Target, a DUF6143 family protein from Clostridium (possibly one domain of it): MGNGSNAWAALVNPKNSGKDLFVNVFTISNFSSSTIKAEIWLNTRPPGNPAISSFVSPANTALCPPPKPKVLLEYVQSTHGIPCGGVNIYDRIVPPNTTIVSEEDGKFIIPAGGNFSLFLRSANNELINNNVAFGWWKKQVKF

Starting binder, a nanobody of 113 residues: QVQLQESGGGLVQPGGSLRLSCAASGTTLSNNQLGWYRQAPGKERELVASIYPGDKTYYAESVEGRFTISRDNVKNTLYLQMNSLKPEDTAMYYCRDFNSQSWGQGTQVTVSS

Predicted complex (target, then binder):
Amino acid sequence: MGNGSNAWAALVNPKNSGKDLFVNVFTISNFSSSTIKAEIWLNTRPPGNPAISSFVSPANTALCPPPKPKVLLEYVQSTHGIPCGGVNIYDRIVPPNTTIVSEEDGKFIIPAGGNFSLFLRSANNELINNNVAFGWWKKQVKF
Amino acid sequence: QVQLQESGGGLVQPGGSLRLSCAASGTTLSNNQLGWYRQAPGKERELVASIYPGDKTYYAESVEGRFTISRDNVKNTLYLQMNSLKPEDTAMYYCRDFNSQSWGQGTQVTVSS
């Protein structure tokens, strides 16, 4: 039985944003000596108490005052839980000392209140050391 | 042009069932991300269910276990089977093709004794 920690990172489209979130690309860099299994989830409740990353790149960050980010990047570096709800759409394998790039090209569209989550675990239940980046864009929902 | 046309709404008693249909033209639904939204009076339109390429499905917590989204690629039609209906499910229901960003005109579902 493994006692390793899981990690996750998610793009979150807040409720009432009025926008659809299109995931373009993500990267996962594995600095660990063991393989990371990345599970890709839509609209899940990831485990743990997330922190919000200040490293969010909205198109208009130069405005004064800057607009509130309409997309949140939430993460947990260490948890023993698993995702609850939502749908696991695919998995990726990230070998040691490797960066993978997954081009989504807007294939998965995240409505307001939804999220696109990467749930990361070690293949052998060891601690993982990783980095995740996302590229995305948004479109206004029109009726 | 993409056109989506919903049907199957109506008046039903609590605990009843309805099946909504969304017929499409101008697009092929088989590989698209599709969804059903609903909008009650005075509220914002909310996602109820989605179906993704590869036929994986998502449901809002309020309808999980009661509603089933599916598609028929031969008929190019999206469905929502709604069971165990509650008064809170009363709303105008819209189908959506996320890929073309198209909406149907809506079909009314009313759950009332």

The site combines strand residues of the target, including Asp20, Leu42, Val87, Phe108, Ile109 and Lys139, with loop residues such as Asn43, Lys107 and Phe143. All three of the nanobody's CDR loops reach it, as does part of the framework. Residues are numbered sequentially along each chain, not by an antibody scheme. Every structure and outcome here is a prediction, and none rests on a binding measurement. Each trial makes two swaps in the binder and is compared with the template, the best design so far.

Trial 1 puts arginine in place of Tyr52 and glutamate in place of Asn99, for a large predicted loss. In CDR2, Tyr52 lies against the target's Leu42 and Phe108 and hydrogen-bonds to its Asn43, while Asn99 in CDR3 only grazes target Ile109. The variant has no reliable pose. A charge may suit the hydrophobic patch poorly, though either swap could be responsible.

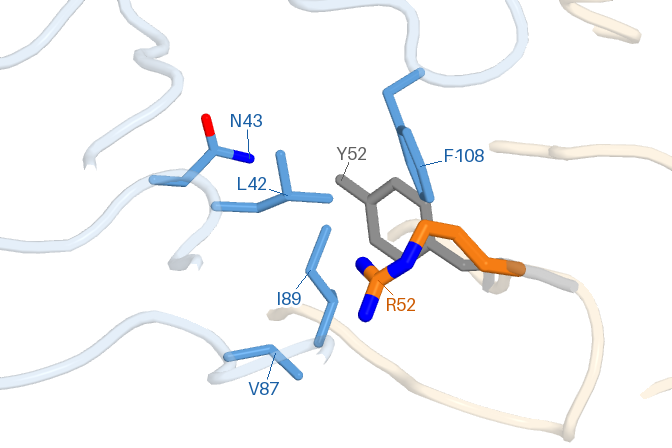
Arginine (orange) in place of Tyr52 (gray), with target Leu42, Asn43 and Phe108 (blue). Only one of the repeated predictions is pictured each time, with dashes for its possible hydrogen bonds; the text counts only contacts that most of the models share.

Trial 2, with serine in place of Tyr52 and lysine in place of Pro53, is a far poorer predicted binder. No dependable pose emerges. Serine is probably too small to cover target Leu42 and Phe108, and the lysine brings a like charge near target Lys107, which the proline just brushes.

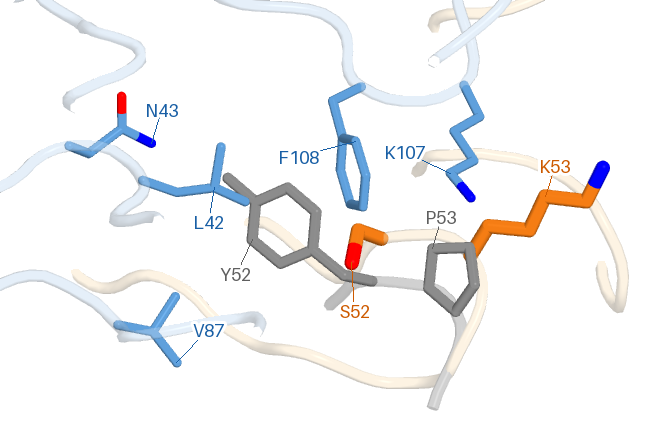
Serine in place of Tyr52 and lysine in place of Pro53, with target Leu42, Lys107 and Phe108.

In trial 3, leucine in place of Phe98 and glutamate in place of Gln101, both in CDR3, are together expected to hurt. Leucine still rests on target Ile109, and glutamate turns a hydrogen bond with target Lys139 into a salt bridge. Binder Tyr52 loses contact with target Phe108. The smaller leucine, or an acid near target Asp20, may cost more than the bridge returns.

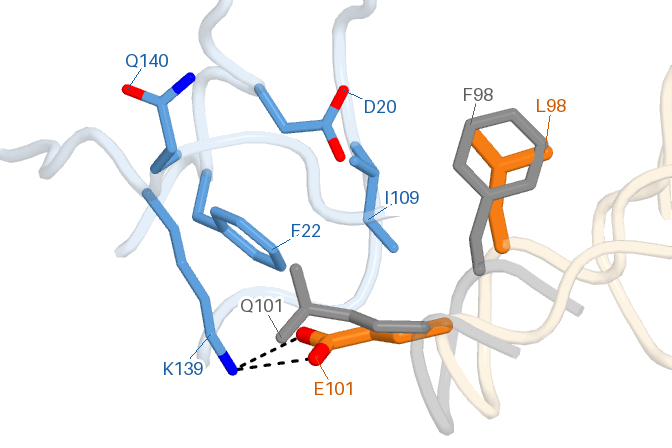
Leucine in place of Phe98 and glutamate in place of Gln101, with target Asp20, Ile109 and Lys139.

Trial 4 introduces lysine in place of both Ser30 in CDR1 and Gly54 in CDR2, and gives a predicted loss. Neither position touches the target consistently, before or after. Binder Tyr52 again leaves target Phe108, so an indirect effect on loop shape is possible, but the contacts offer no clear cause.

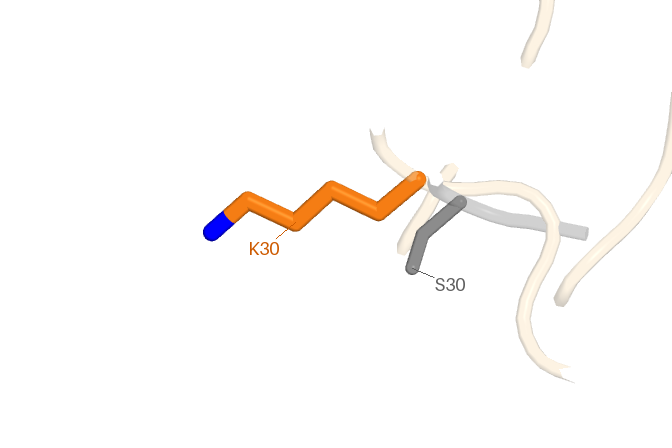
Lysine in place of Ser30, with no target residue close enough to draw.

Glycine in place of Tyr52 and arginine in place of Tyr58, in trial 5, are predicted to be severely damaging. The binder's placement becomes uncertain. The pair removes two CDR2 rings, one covering target Leu42 and Phe108 and the other target Asn43 and Gly86, which probably leaves too little packing surface.

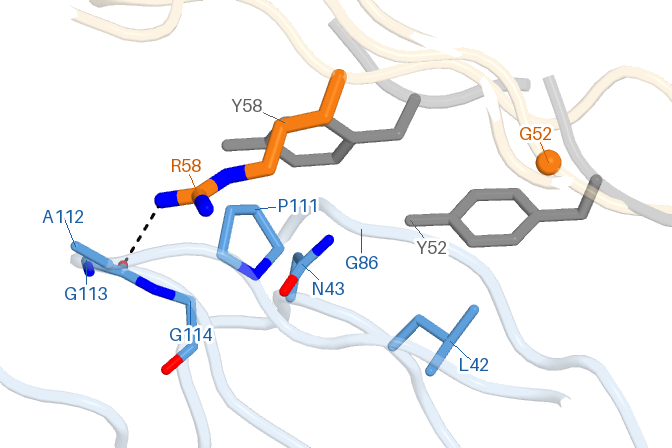
Glycine in place of Tyr52 and arginine in place of Tyr58, with target Leu42, Asn43 and Gly86.

Trial 6 has tyrosine in place of Gln33 and glutamate in place of Pro53, and the predicted loss is large. Gln33, in CDR1, sits against target Ile109 and hydrogen-bonds to its backbone, whereas Pro53 makes little contact. The variant lacks a trustworthy pose, perhaps because a bulky ring cannot reproduce the glutamine's fit.

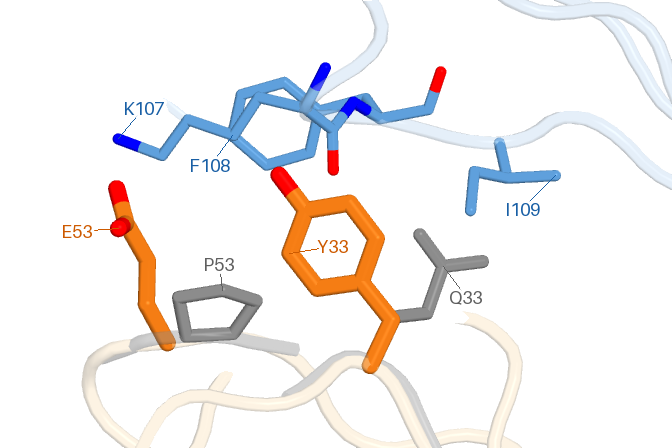
Tyrosine in place of Gln33 and glutamate in place of Pro53, overlaid on the template's pose, with target Lys107, Phe108 and Ile109.

Trial 7, with alanine in place of Thr57 and tryptophan in place of Tyr58, is a better predicted binder. Position 57 only skims target Val87 in either form. Tryptophan keeps the contacts with target Asn43 and Gly86 and extends to Val87, so its broader ring is the likelier contributor. Binder Tyr52 loses target Phe108 here too, so that loss need not be decisive. Both swaps enter the template.

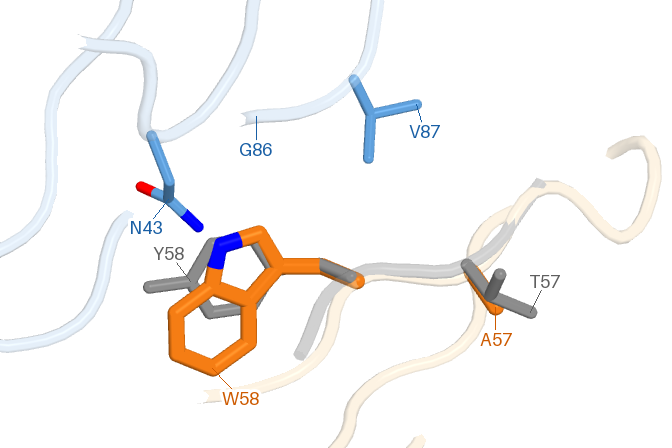
Alanine in place of Thr57 and tryptophan in place of Tyr58, with target Asn43, Gly86 and Val87.

In trial 8, phenylalanine in place of Tyr52 and valine in place of Pro53 are predicted to be tolerated, with essentially no change. Phenylalanine gives up the hydrogen bond to target Asn43 but lies against Leu42, Val87 and Phe108, and valine also meets Phe108. The ring at binder position 52 thus seems to matter more than its hydroxyl. The template is unchanged.

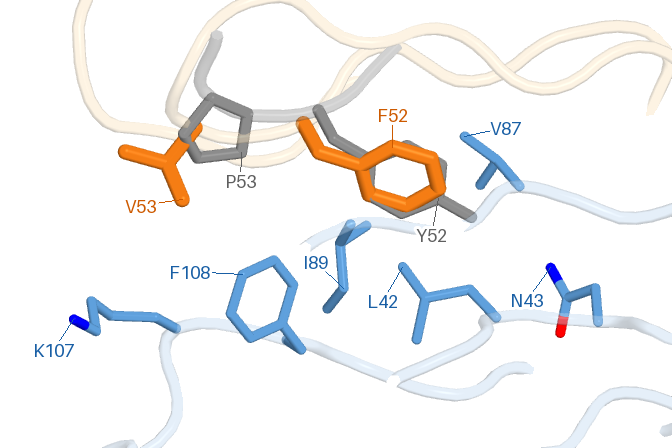
Phenylalanine in place of Tyr52 and valine in place of Pro53, with target Leu42, Asn43, Val87 and Phe108.

Asparagine in place of Lys56 and isoleucine in place of Arg96 are expected to hurt badly in trial 9. In CDR2, Lys56 lies along target Val87 and hydrogen-bonds to the backbone of target Asn88, while Arg96 in CDR3 forms a salt bridge with target Asp20. No convincing pose remains. Asparagine offers less nonpolar surface, and isoleucine cannot partner the acid.

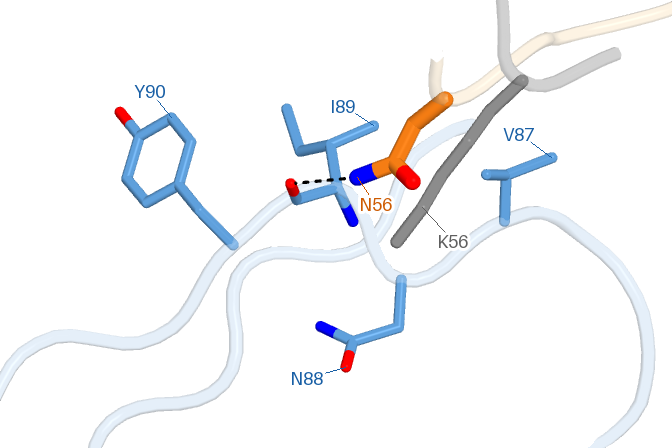
Asparagine in place of Lys56, with target Val87, Asn88 and Ile89.

Trial 10 puts methionine in place of both Gln33 and Ala57, yielding a poorer predicted binder. Met57, like alanine, hardly reaches target Val87. Met33 keeps the packing against target Ile109 but cannot donate the hydrogen bond to its backbone, a plausible source of the loss.

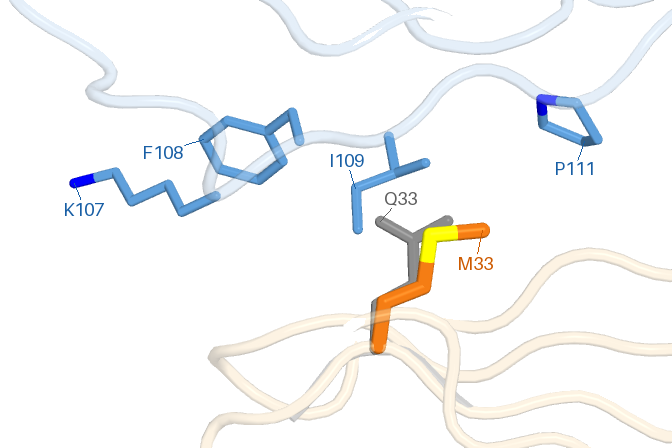
Methionine in place of Gln33, with target Phe108, Ile109 and Pro111.

Trial 11 combines glutamate in place of Pro53 with tyrosine in place of Asn99, for a predicted gain. Two marginal contacts become substantial: glutamate forms a salt bridge with target Lys107, while tyrosine hydrogen-bonds to that lysine's backbone and covers target Ile109. Binder Lys56 also gains a hydrogen bond to the backbone of target Ile89, and binder Gln101 recovers one to target Lys139. Both swaps join the template. Glu53 also featured in trial 6, which points to Tyr33 as the problem there.

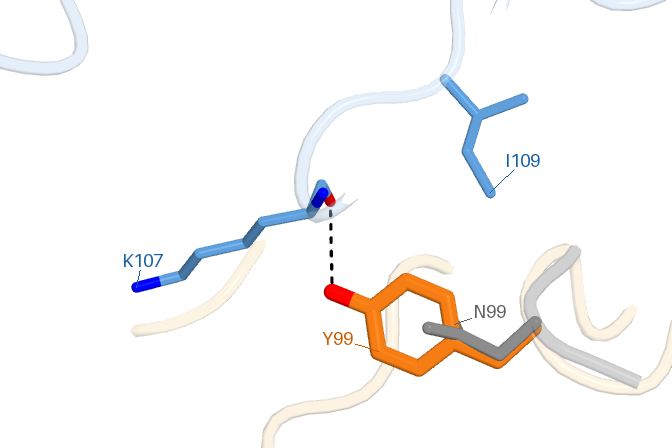
Tyrosine in place of Asn99, with target Lys107 and Ile109.

With asparagine in place of Glu53 and proline in place of Phe98, trial 12 shows a large predicted loss. The salt bridge to target Lys107 disappears, and asparagine finds no lasting contact. Proline still touches target Ile109 but may distort CDR3, since neighboring Tyr99 loses its hydrogen bond to the target backbone.

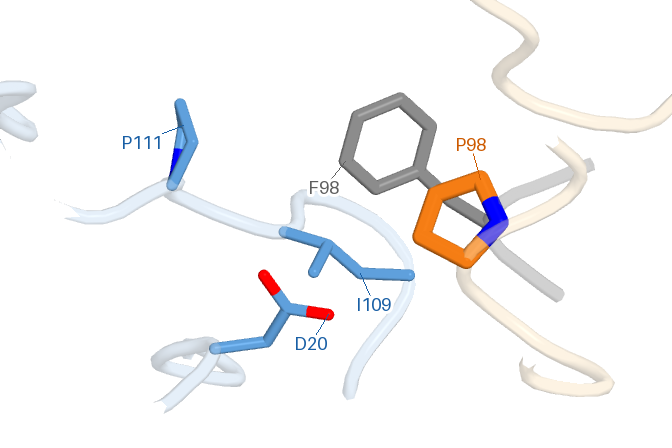
Proline in place of Phe98, with target Asp20, Ile109 and Pro111.

Trial 13, with serine in place of Lys56 and tryptophan in place of Gln101, is predicted to be highly damaging. The pose is unresolved. Serine is probably too short to cover target Val87 or reach the nearby backbone, and tryptophan may crowd target Lys139, to which glutamine hydrogen-bonds.

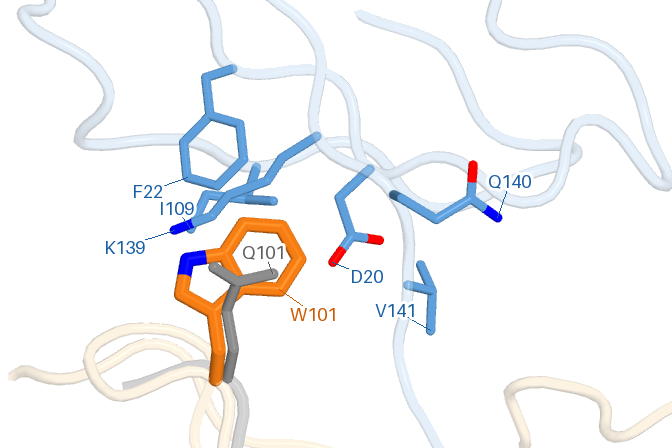
Tryptophan in place of Gln101, overlaid on the template's pose, with target Asp20, Phe22 and Lys139.

In trial 14, proline in place of Glu53 and glutamate in place of Tyr99 are expected to hurt. Both bonds to target Lys107 vanish, and the new residues merely graze target Phe108 and Ile109, respectively. The hydrogen bonds that binder Lys56 and Gln101 gained in trial 11 also go. This supports the value of Glu53 and Tyr99 as a pair, without separating them.

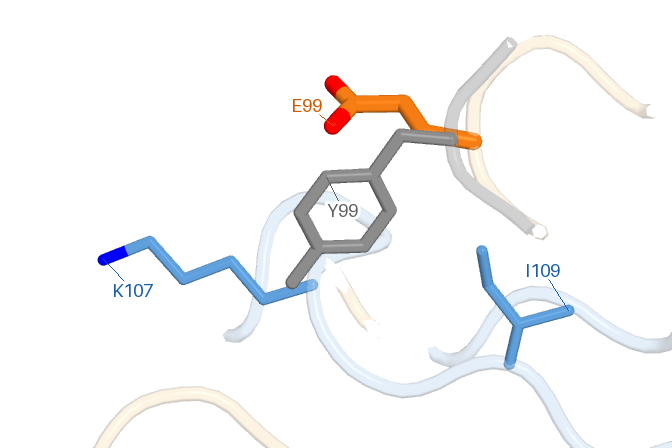
Glutamate in place of Tyr99, with target Lys107 and Ile109.

Lysine in place of Tyr52 and threonine in place of Trp58 make trial 15 a much poorer predicted binder. The variant settles into no clear pose. As in trial 5, both rings are gone, and a charged chain and a short polar one seem unable to cover the target surface around Leu42, Asn43, Gly86 and Val87.

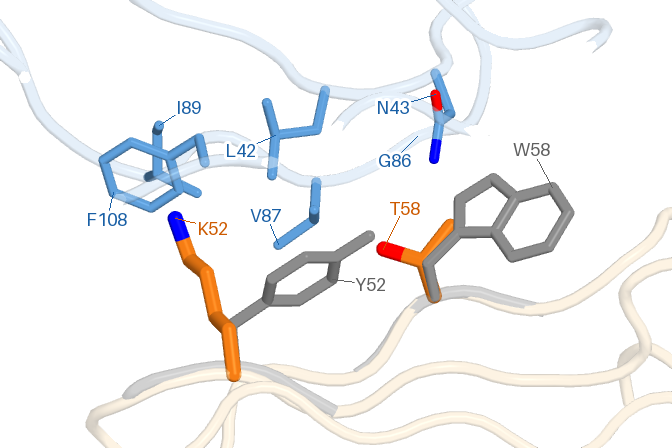
Lysine in place of Tyr52 and threonine in place of Trp58, overlaid on the template's pose, with target Leu42, Asn43, Gly86 and Val87.

Trial 16 places isoleucine in place of Lys56 and tyrosine in place of Arg96, and is predicted to be advantageous. Isoleucine trades backbone hydrogen bonds for hydrophobic packing against target Val87 and Ile89. Tyrosine replaces the salt bridge to target Asp20 with a hydrogen bond, and binder Gln101 shifts its own hydrogen bond from target Lys139 to Asp20. Unlike in trial 9, position 56 keeps a sizeable nonpolar surface and the acid keeps a partner, which may explain the difference. Both swaps are retained.

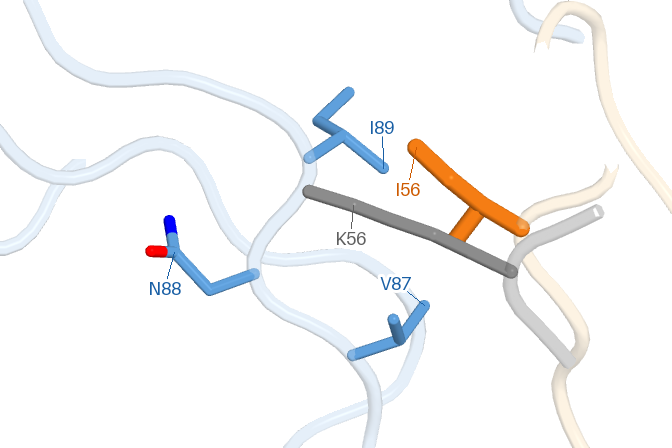
Isoleucine in place of Lys56, with target Val87, Asn88 and Ile89.

The design from trial 16 is the best overall and a far better predicted binder than the start, with a confidently modelled interface. It carries Glu53, Ile56, Ala57, Trp58, Tyr96 and Tyr99.

Final binder: QVQLQESGGGLVQPGGSLRLSCAASGTTLSNNQLGWYRQAPGKERELVASIYEGDIAWYAESVEGRFTISRDNVKNTLYLQMNSLKPEDTAMYYCYDFYSQSWGQGTQVTVSS

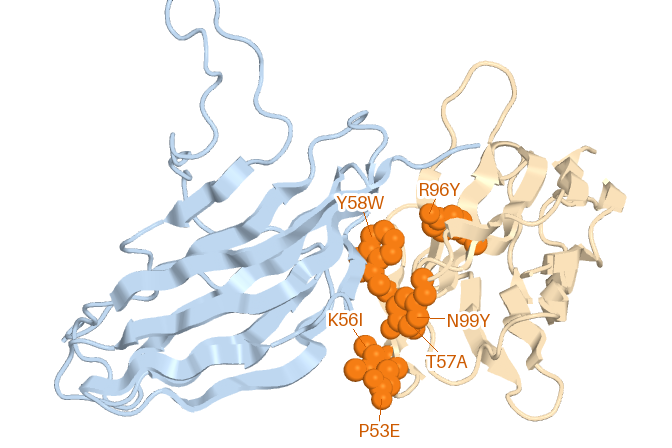
The final complex, with the target in pale blue, the binder in pale orange and side chains that differ from the start as orange spheres.

For this target, the predictions favor broad nonpolar coverage by CDR2: an aromatic ring at binder position 52 over target Leu42 and Phe108, isoleucine at 56 against target Val87 and Ile89, and tryptophan at 58 over target Asn43, Gly86 and Val87. Around target Lys107 and Ile109, they favor an acid at binder position 53, glutamine at 33, phenylalanine at 98 and tyrosine at 99. Target Asp20 appears to want hydrogen-bond donors, such as binder Tyr96 and Gln101, but does not require a positive charge. The final model also keeps framework contacts that no trial tests: binder Trp103 and Arg45 against target Phe143, and binder Glu61 paired with the target's own Arg45.

The predictions disfavor small or charged residues at binder positions 52 and 58, short polar ones at 56, proline at 98, and losing the backbone hydrogen bond made by Gln33. Because every swap is tested with a partner, these preferences for individual positions remain inferences.